Mutating a nanobody against a RelE/ParE family toxin

The target is a bacterial RelE/ParE family toxin from a type II toxin-antitoxin system.

Target sequence: MKYKILRTDKAEEQLREIIFYIADDSGDIDIALGYLDKIETAINRLQEFPESGSVPRYSILKKQGYRVVIVERHLVFYKINEADKLVIIYAIVDGRREYRNLI

Starting nanobody, numbered sequentially along the chain: QVQLVESGGGLVQPGGSLRLSCAASGFTISDYNMAWFRQAPGKEREGVSWLISSVGLTTYVDSVKDRFTISRHNANNTVYLQMNMLKPEDTAIYYCAAIGRYSSPKSLAGVAYWGQGTQVTVSS

Predicted complex (target, then binder):
């Protein structure tokens, strides 16, 4: 049974900004694309294993129904809609920064 | 109906140039990572160039860097590969490919649609 992955516009924008930052910082587009590959692979695994993510660090996010996948230094926040068999990616953020207002 | 139609292949002298076109129908190219692959006689199909639409970046295999340029024209739903300073080693069948936008960005396994291929021959 595979779940469908949907992504909010915010999550897509956040991912794009992360990848652009890595490309600029490293000076190497292939490093940034390798990181993109890691994130996409982790997200795609949720199609088969939607509950494989961790419980969020902050209880308010847990109470809102979020789960999280950790990819290196970034957090992928998502929710599972069981009725429609959907995984919805709400945010992708730097886990070292204050991210609660970015979700 | 999804279709990718390549054109622009042919015979060219070493040092010459060719421009390949890939006209897409049945889908919008900005919804996919678009790529060119090639297959030389007796070799495995290899990636050449990628346009990663989700992040707006392009990349190339090292052997064609600074000689090949991938581009797109969204209004006519077409991807191009400008090939300059062609070498005999570039001789191959060139394939246009559409890779799922959320697949691994350069993945051969993630290719959803292939073109038929166009022959490029670089011969002295």
């Amino acid at each position: 049974m595979k779940y469908k992955i949907l992504r909010t516009d915010k999550a897509e924008e956040q991912l794009r900004e992360i990848i652009f930052y890595i490309a600029d910082d490293s000076g190497d587009i292939d490093i940034a694309l390798g990181y993109l590959d890691k994130i996409e692979t982790a997200i795609n695994r949720l199609q088969e294993f939607p509950e494989s993510g961790s419980v969020p660090r902050y209880s308010i996010l847990k109470k809102q129904g979020y789960r999280v996948v950790i990819v290196e230094r970034h957090l992928v926040f998502y929710k599972i809609n069981e009725a429609d068999k959907l995984v919805i990616i709400y945010a992708i953020v730097d886990g070292r920064r204050e991210y609660r207002n970015l979700i | 109906q999804v279709q990718l139609v390549e054109s622009g292949g042919g015979l060219v002298q070493p040092g010459g140039s060719l421009r390949l076109s890939c006209a897409a129908s049945g889908f919008t190219i900005s919804d996919y990572n678009m790529a060119w692959f090639r297959q030389a006689p007796g070799k495995e199909r290899e990636g050449v160039s990628w346009l990663i639409s989700s992040v707006g970046l392009t990349t190339y295999v090292d052997s064609v860097k600074d000689r090949f340029t991938i581009s797109r024209h969204n209004a006519n739903n077409t991807v191009y590969l400008q090939m300059n300073m062609l070498k005999p080693e570039d001789t191959a069948i060139y394939y246009c490919a559409a890779i799922g936008r959320y697949s691994s960005p350069k993945s051969l396994a993630g290719v959803a649609y292939w073109g038929q291929g166009t022959q490029v021959t670089v011969s002295s």

All structures and binding outcomes here are computed predictions, and none has been checked by experiment.

The first variant is I52D/S103R. The nanobody's Ile52, in CDR2, rests against target Leu33, while Ser103, in CDR3, only grazes target Glu40 and Asn44. Does predicted binding increase, decrease or stay unchanged? It decreases sharply, and no reliable bound structure emerges. Putting a charge against a leucine is a plausible cause, though the two mutations cannot be separated. The starting design remains the running best.

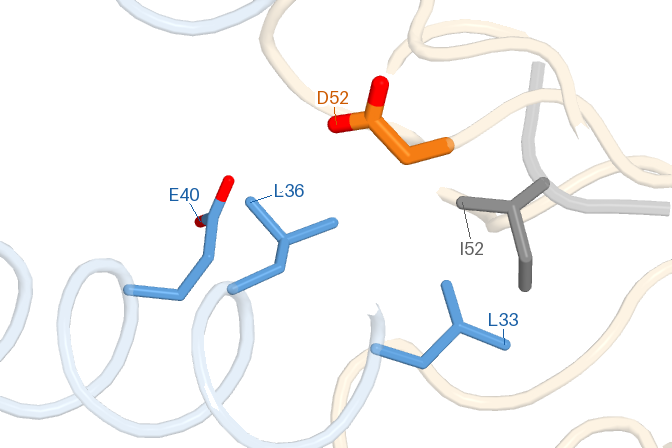
I52D near target Leu33, Leu36 and Glu40, with the old side chain in gray, the new one in orange and target residues in blue. These views use one predicted model apiece and draw its polar contacts as dashes; the text follows the consensus of the predictions, so the two can differ.

Y102R replaces a CDR3 tyrosine that lies against target Arg7 and Glu12, hydrogen bonding to that glutamate and, through its backbone, to target Asn44. Does predicted binding drop? Yes, it drops, and the nanobody's placement becomes uncertain. A long, positive side chain may be unwelcome so close to the target's Arg7.

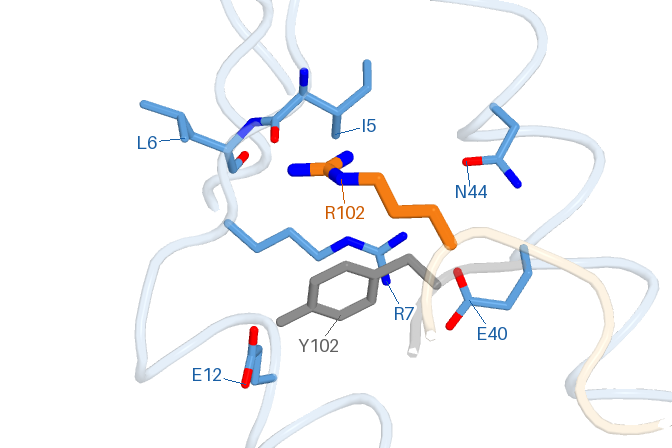
Y102R laid onto the earlier design's pose, near target Arg7, Glu12 and Asn44.

S54L/Y102G removes that same tyrosine side chain and also changes CDR2's Ser54, whose backbone hydrogen bonds to target Arg16. Is this a predicted upgrade for binding? Yes, it's an upgrade, and it becomes the running best. Leu54 keeps the backbone bond and nestles among target Leu15, Arg16, Ile19 and Leu36. The nanobody's Val55 trades target Leu36 for Phe20, and its Arg101 gains a salt bridge to target Glu40 while nearing the like charge of target Arg7. Filling a largely hydrophobic patch probably helps, but glycine may also let CDR3 settle differently.

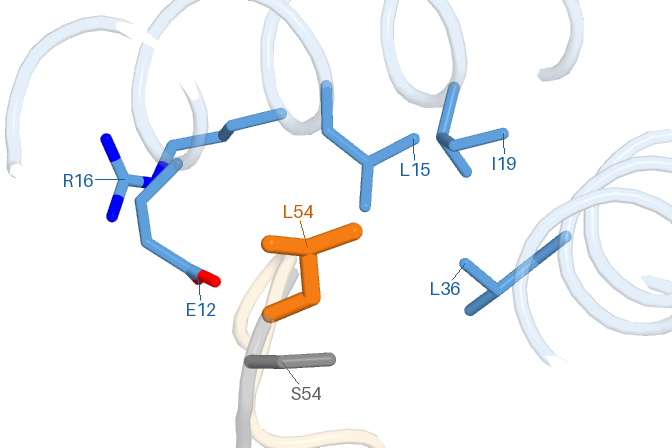
S54L among target Leu15, Arg16, Ile19 and Leu36.

V55Y/T59Y enlarges two CDR2 residues: Val55, which touches target Ile19 and Phe20, and Thr59, which touches target Ile29. Is this variant predicted to bind worse than the running best? Yes, far worse, with no dependable model of the complex. One or both rings may be too bulky for places where small side chains already reach the target.

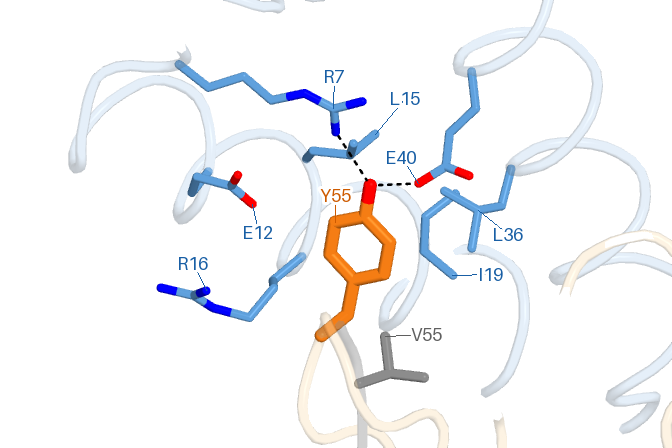
V55Y with target Arg16, Ile19 and Leu36 among the surrounding residues.

R101Y/G102I alters neighbors in CDR3. Arg101 lies against target Arg7 and forms salt bridges with target Glu12 and Glu40, while Gly102 hardly meets the toxin. Is the target expected to be bound less tightly? Yes, much less tightly, and no clear binding position is found. Lost charge pairing, added bulk or the loss of glycine's flexibility could each contribute.

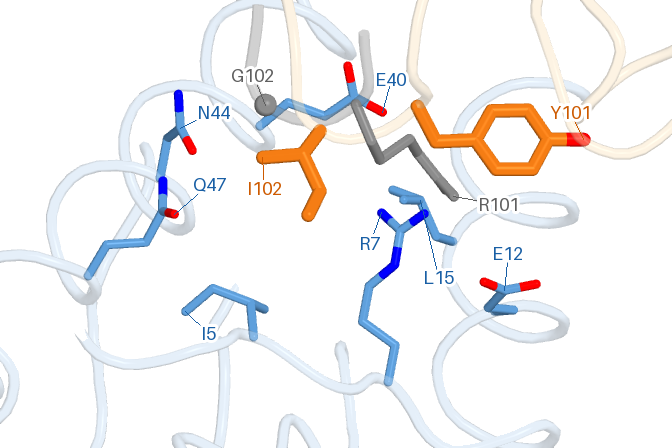
R101Y/G102I near target Arg7, Glu12, Glu40 and Asn44.

I52E/R101F replaces the isoleucine on target Leu33 and the arginine paired with target Glu12 and Glu40. Which way does predicted binding move? It falls steeply, leaving no trustworthy structure to inspect. An acid at nanobody position 52 is again a suspect, although phenylalanine also gives up the arginine's salt bridges.

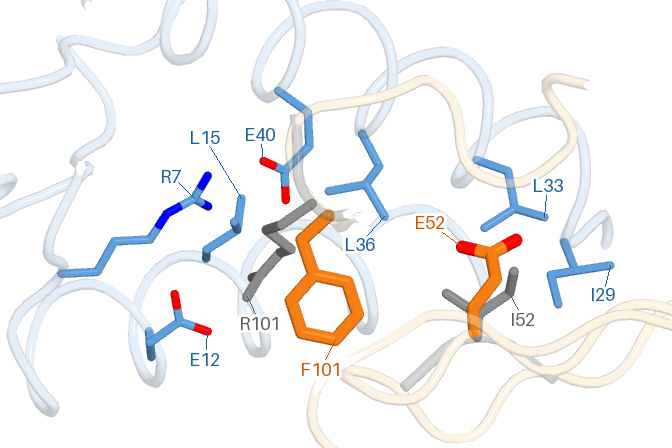
I52E/R101F overlaid on the earlier design's pose, with target Glu12, Leu33 and Glu40.

L54D changes only the leucine seated among target Leu15, Arg16, Ile19 and Leu36. Does modelled binding drop? Yes, a long way, and the complex can no longer be placed with confidence. Aspartate is branched like leucine but carries a charge, and it would likely shed water here with too little in return from its mostly nonpolar surroundings.

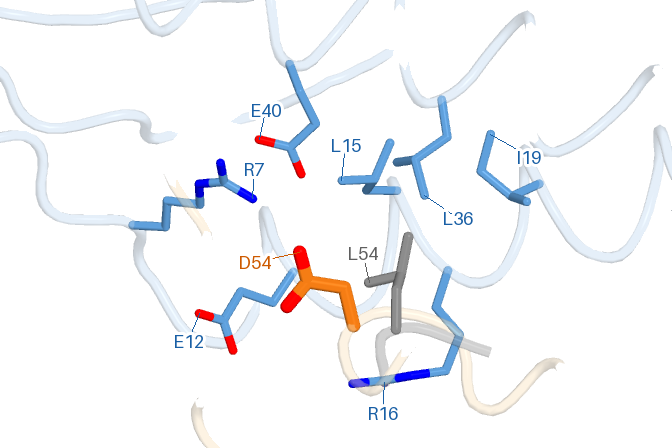
L54D beside target Leu15, Arg16, Ile19 and Leu36.

A109E puts an acid in place of a CDR3 alanine that has no consistent contact with the target. Is it an upgrade in predicted binding? No, it's a sideways move, and it is not kept. The glutamate makes no lasting contact either, which probably explains why the charge matters so little.

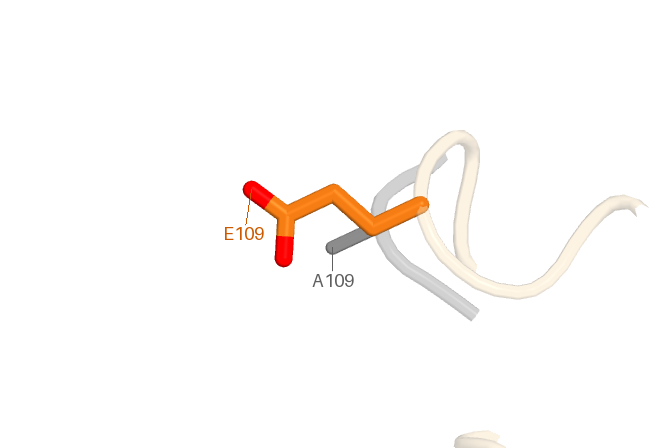
A109E, with no target residue close enough to be drawn.

I52E/S103A swaps the isoleucine against target Leu33 for glutamate and trims a serine that now just brushes target Asp37 and Glu40. Is the variant computed to be worse than the running best? Yes, much worse, with no settled binding position. Since the serine change is mild, and every variant with an acid at position 52 has fared badly, the simplest inference is that target Leu33 needs a nonpolar partner there.

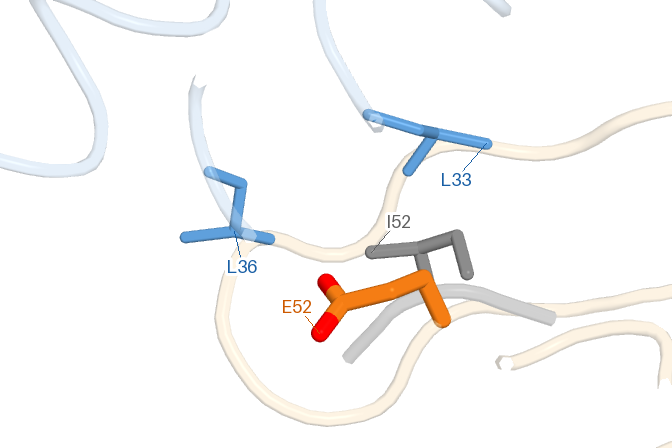
I52E next to target Leu33 and Leu36.

L54M offers a different hydrophobic side chain where leucine meets target Leu15, Arg16, Ile19 and Leu36. Will the target be held less tightly in the prediction? Yes, less tightly. Met54 keeps the backbone bond to target Arg16, but its packing shrinks to target Leu15, and the nanobody's Arg101 loses its salt bridge to target Glu40. Shape seems to count as well as greasiness, with branched leucine fitting better than slender methionine.

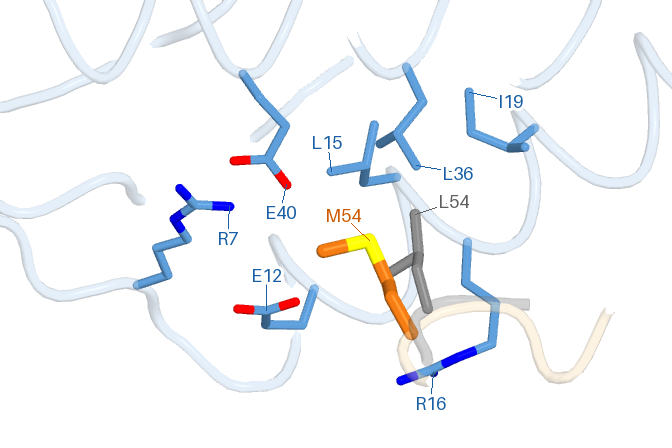
L54M among target Leu15, Arg16, Ile19 and Leu36.

R101G/G102D removes the arginine that pairs with target Glu12 and Glu40 and puts aspartate at the lightly engaged glycine next door. Does predicted binding rise, fall or hold? It falls heavily, and no convincing complex forms. Exchanging a positive charge for a negative one near the target's glutamates could cause repulsion, and moving the glycine may reshape the loop.

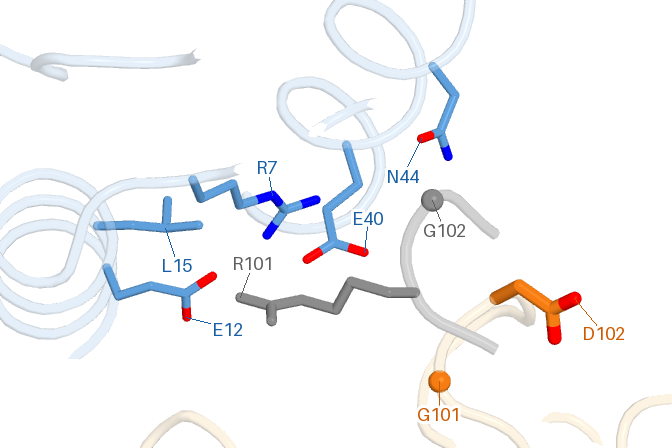
R101G/G102D near target Arg7, Glu12, Glu40 and Asn44.

L54S/P105L restores the original serine at the hydrophobic patch around target Leu15 and replaces a CDR3 proline that leans on target Leu33 and Asp37. Does expected binding drop? Yes, severely, and the bound arrangement is uncertain. Serine presumably forfeits leucine's packing, but the starting design docks with serine there, so losing the rigid proline may add to the damage.

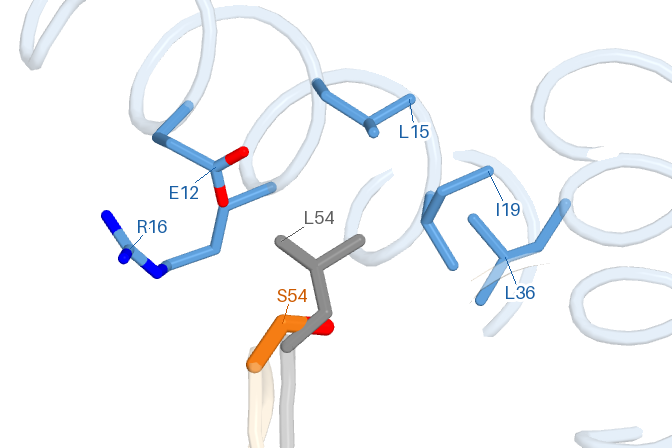
L54S superimposed on the earlier design's pose, with target Leu15, Arg16, Ile19 and Leu36.

S104N lengthens a CDR3 serine that hydrogen bonds to target Asp37. Does the prediction make it an upgrade? No, it comes out about level, and serine stays. Asparagine preserves the hydrogen bond and adds some packing against the same aspartate, apparently doing much the same job.

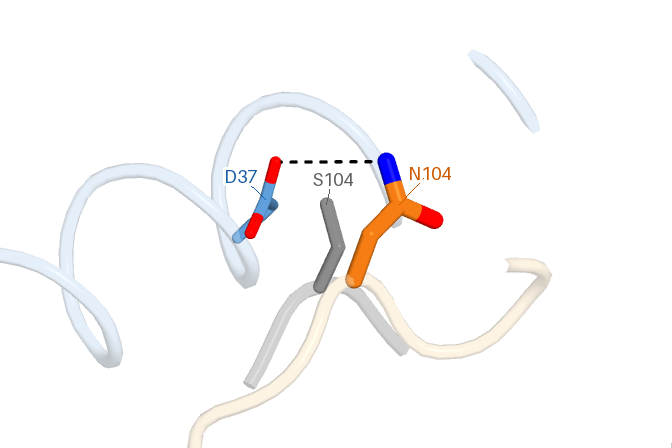
S104N beside target Asp37.

S104T/K106V changes that serine again, along with CDR3's Lys106, which forms a salt bridge to target Asp30 and lies along target Leu33. Is predicted binding worse than for the running best? Yes, far worse, without a credible docked structure. The lost lysine charge may matter, or two side chains that branch close to the backbone may strain the loop on either side of Pro105.

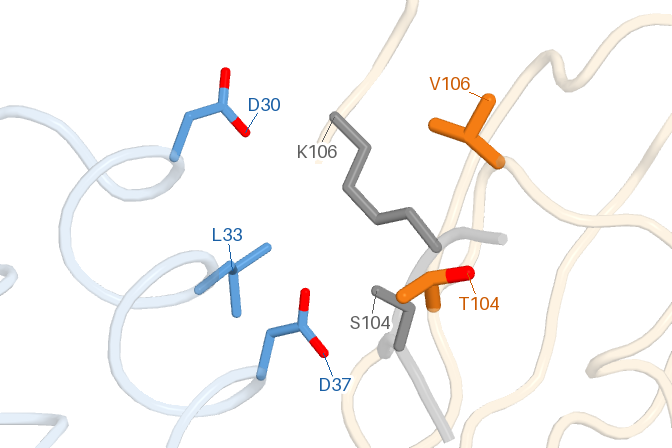
S104T/K106V laid onto the earlier design's pose, near target Asp30, Leu33 and Asp37.

T59S takes a methyl group off the CDR2 threonine touching target Ile29. Is the target predicted to be bound less tightly? No, about equally tightly, and the mutation is not carried forward. Ser59 hydrogen bonds to target Asp30, while the nanobody's Arg101 loses its salt bridge to target Glu40. Either small hydroxyl side chain seems acceptable at position 59.

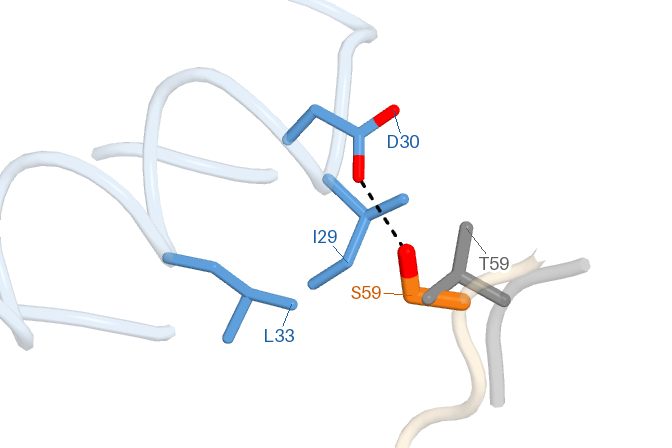
T59S near target Ile29, Asp30 and Leu33.

L57F puts an aromatic ring where a CDR2 leucine contacts target Phe20 and Ile29. Is modelled binding increased, decreased or unchanged? It is increased, and this variant becomes the running best. Phe57 retains those contacts and also reaches target Ala23 and Leu33. With only one mutation involved, the credit belongs to the phenylalanine, whose broad ring probably covers this hydrophobic surface more fully.

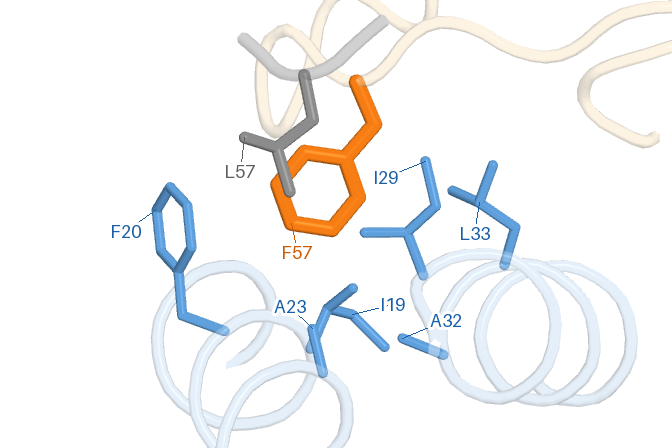
L57F among target Phe20, Ala23, Ile29 and Leu33.

S104R/G110A replaces the serine bonded to target Asp37 and a CDR3 glycine with no regular target contact. Does predicted binding drop? No, it climbs, and both mutations join the running best. Arg104 forms a salt bridge with target Asp37 and a hydrogen bond to target Thr41, while Ala110 still makes no steady contact. The arginine's charge and reach are the visible explanation, though alanine could help by steadying the loop.

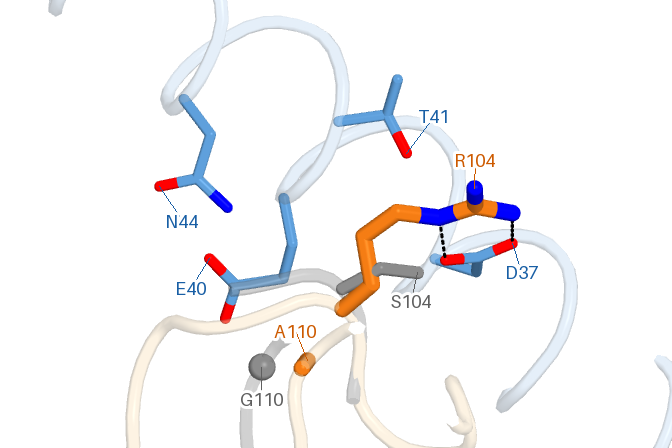
S104R/G110A with target Asp37, Glu40, Thr41 and Asn44.

R101I/P105R removes one CDR3 arginine and adds another. In the running best, Arg101 pairs with target Glu12 but sits near the positive target Arg16, and Pro105 rests on target Leu36 and Asp37. Is this a predicted upgrade? No, it's a sideways move, and neither mutation is kept. Ile101 only skims target Arg7. Arg105 forms a salt bridge to target Asp37, while Arg104 loses its links to target Asp37 and Thr41. The new arginine appears to take over its neighbor's partner, and the contacts do not explain why the losses cost so little.

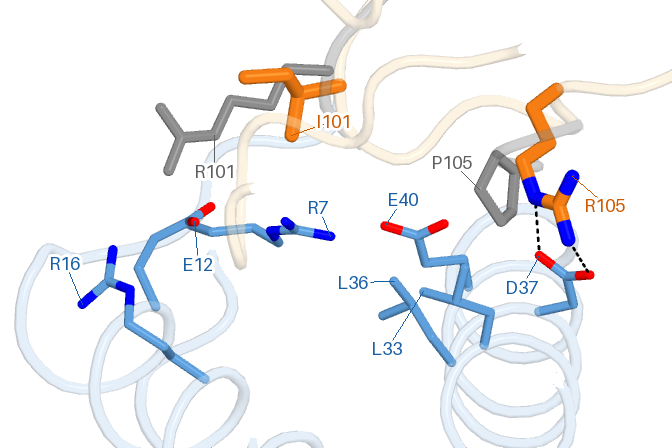
R101I/P105R near target Arg7, Glu12, Arg16, Leu36 and Asp37.

The best design overall is S54L/L57F/Y102G/S104R/G110A. It is predicted to bind far better than the starting nanobody, and its interface is modelled with confidence.

Final sequence: QVQLVESGGGLVQPGGSLRLSCAASGFTISDYNMAWFRQAPGKEREGVSWLISLVGFTTYVDSVKDRFTISRHNANNTVYLQMNMLKPEDTAIYYCAAIGRGSRPKSLAAVAYWGQGTQVTVSS

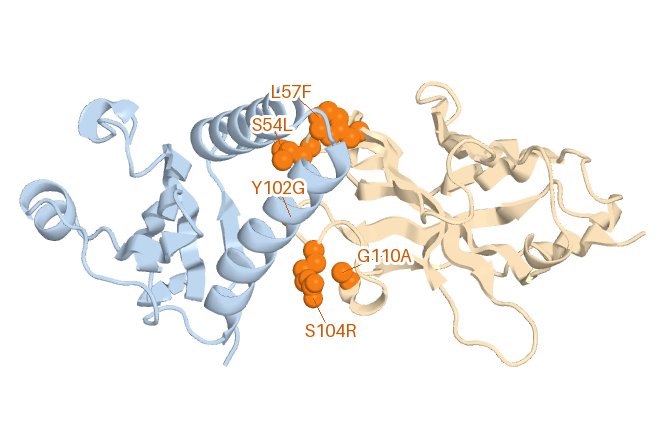
The whole final complex, with the target in pale blue, the nanobody in pale orange and side chains that differ from the start as orange spheres.

Against this target, the predictions favor a closely fitted hydrophobic CDR2. Ile52 covers target Leu33, and Leu54 sits against target Leu15, Arg16 and Leu36 while its backbone bonds to that arginine. Val55 meets target Arg16, Ile19 and Phe20, and Phe57 spreads across target Phe20, Ala23, Ile29 and Leu33. Single mutations give the clearest evidence, favoring leucine over methionine or aspartate at 54 and phenylalanine over leucine at 57.

Around that core, they favor polar and positive partners for the target's acids. A small hydroxyl residue at nanobody position 59 and the framework's Lys65 engage target Asp30, while Arg104 reaches target Asp37 and Thr41. Arg101 pairs with target Glu12, although isoleucine is tolerated there alongside P105R. Within the same loop, the backbone of Gly102 bonds to target Asn44, and Pro105 lies against target Leu36 and Asp37.

The predictions argue against acids at nanobody positions 52 and 54 and arginine at 102. They also disfavor several paired changes whose members share the blame: tyrosines at 55 and 59, two bulky residues or a glycine and an aspartate at 101 and 102, serine at 54 with leucine at 105, and threonine at 104 with valine at 106. A second arginine next to target Asp37, tested only together with R101I, brings no predicted gain.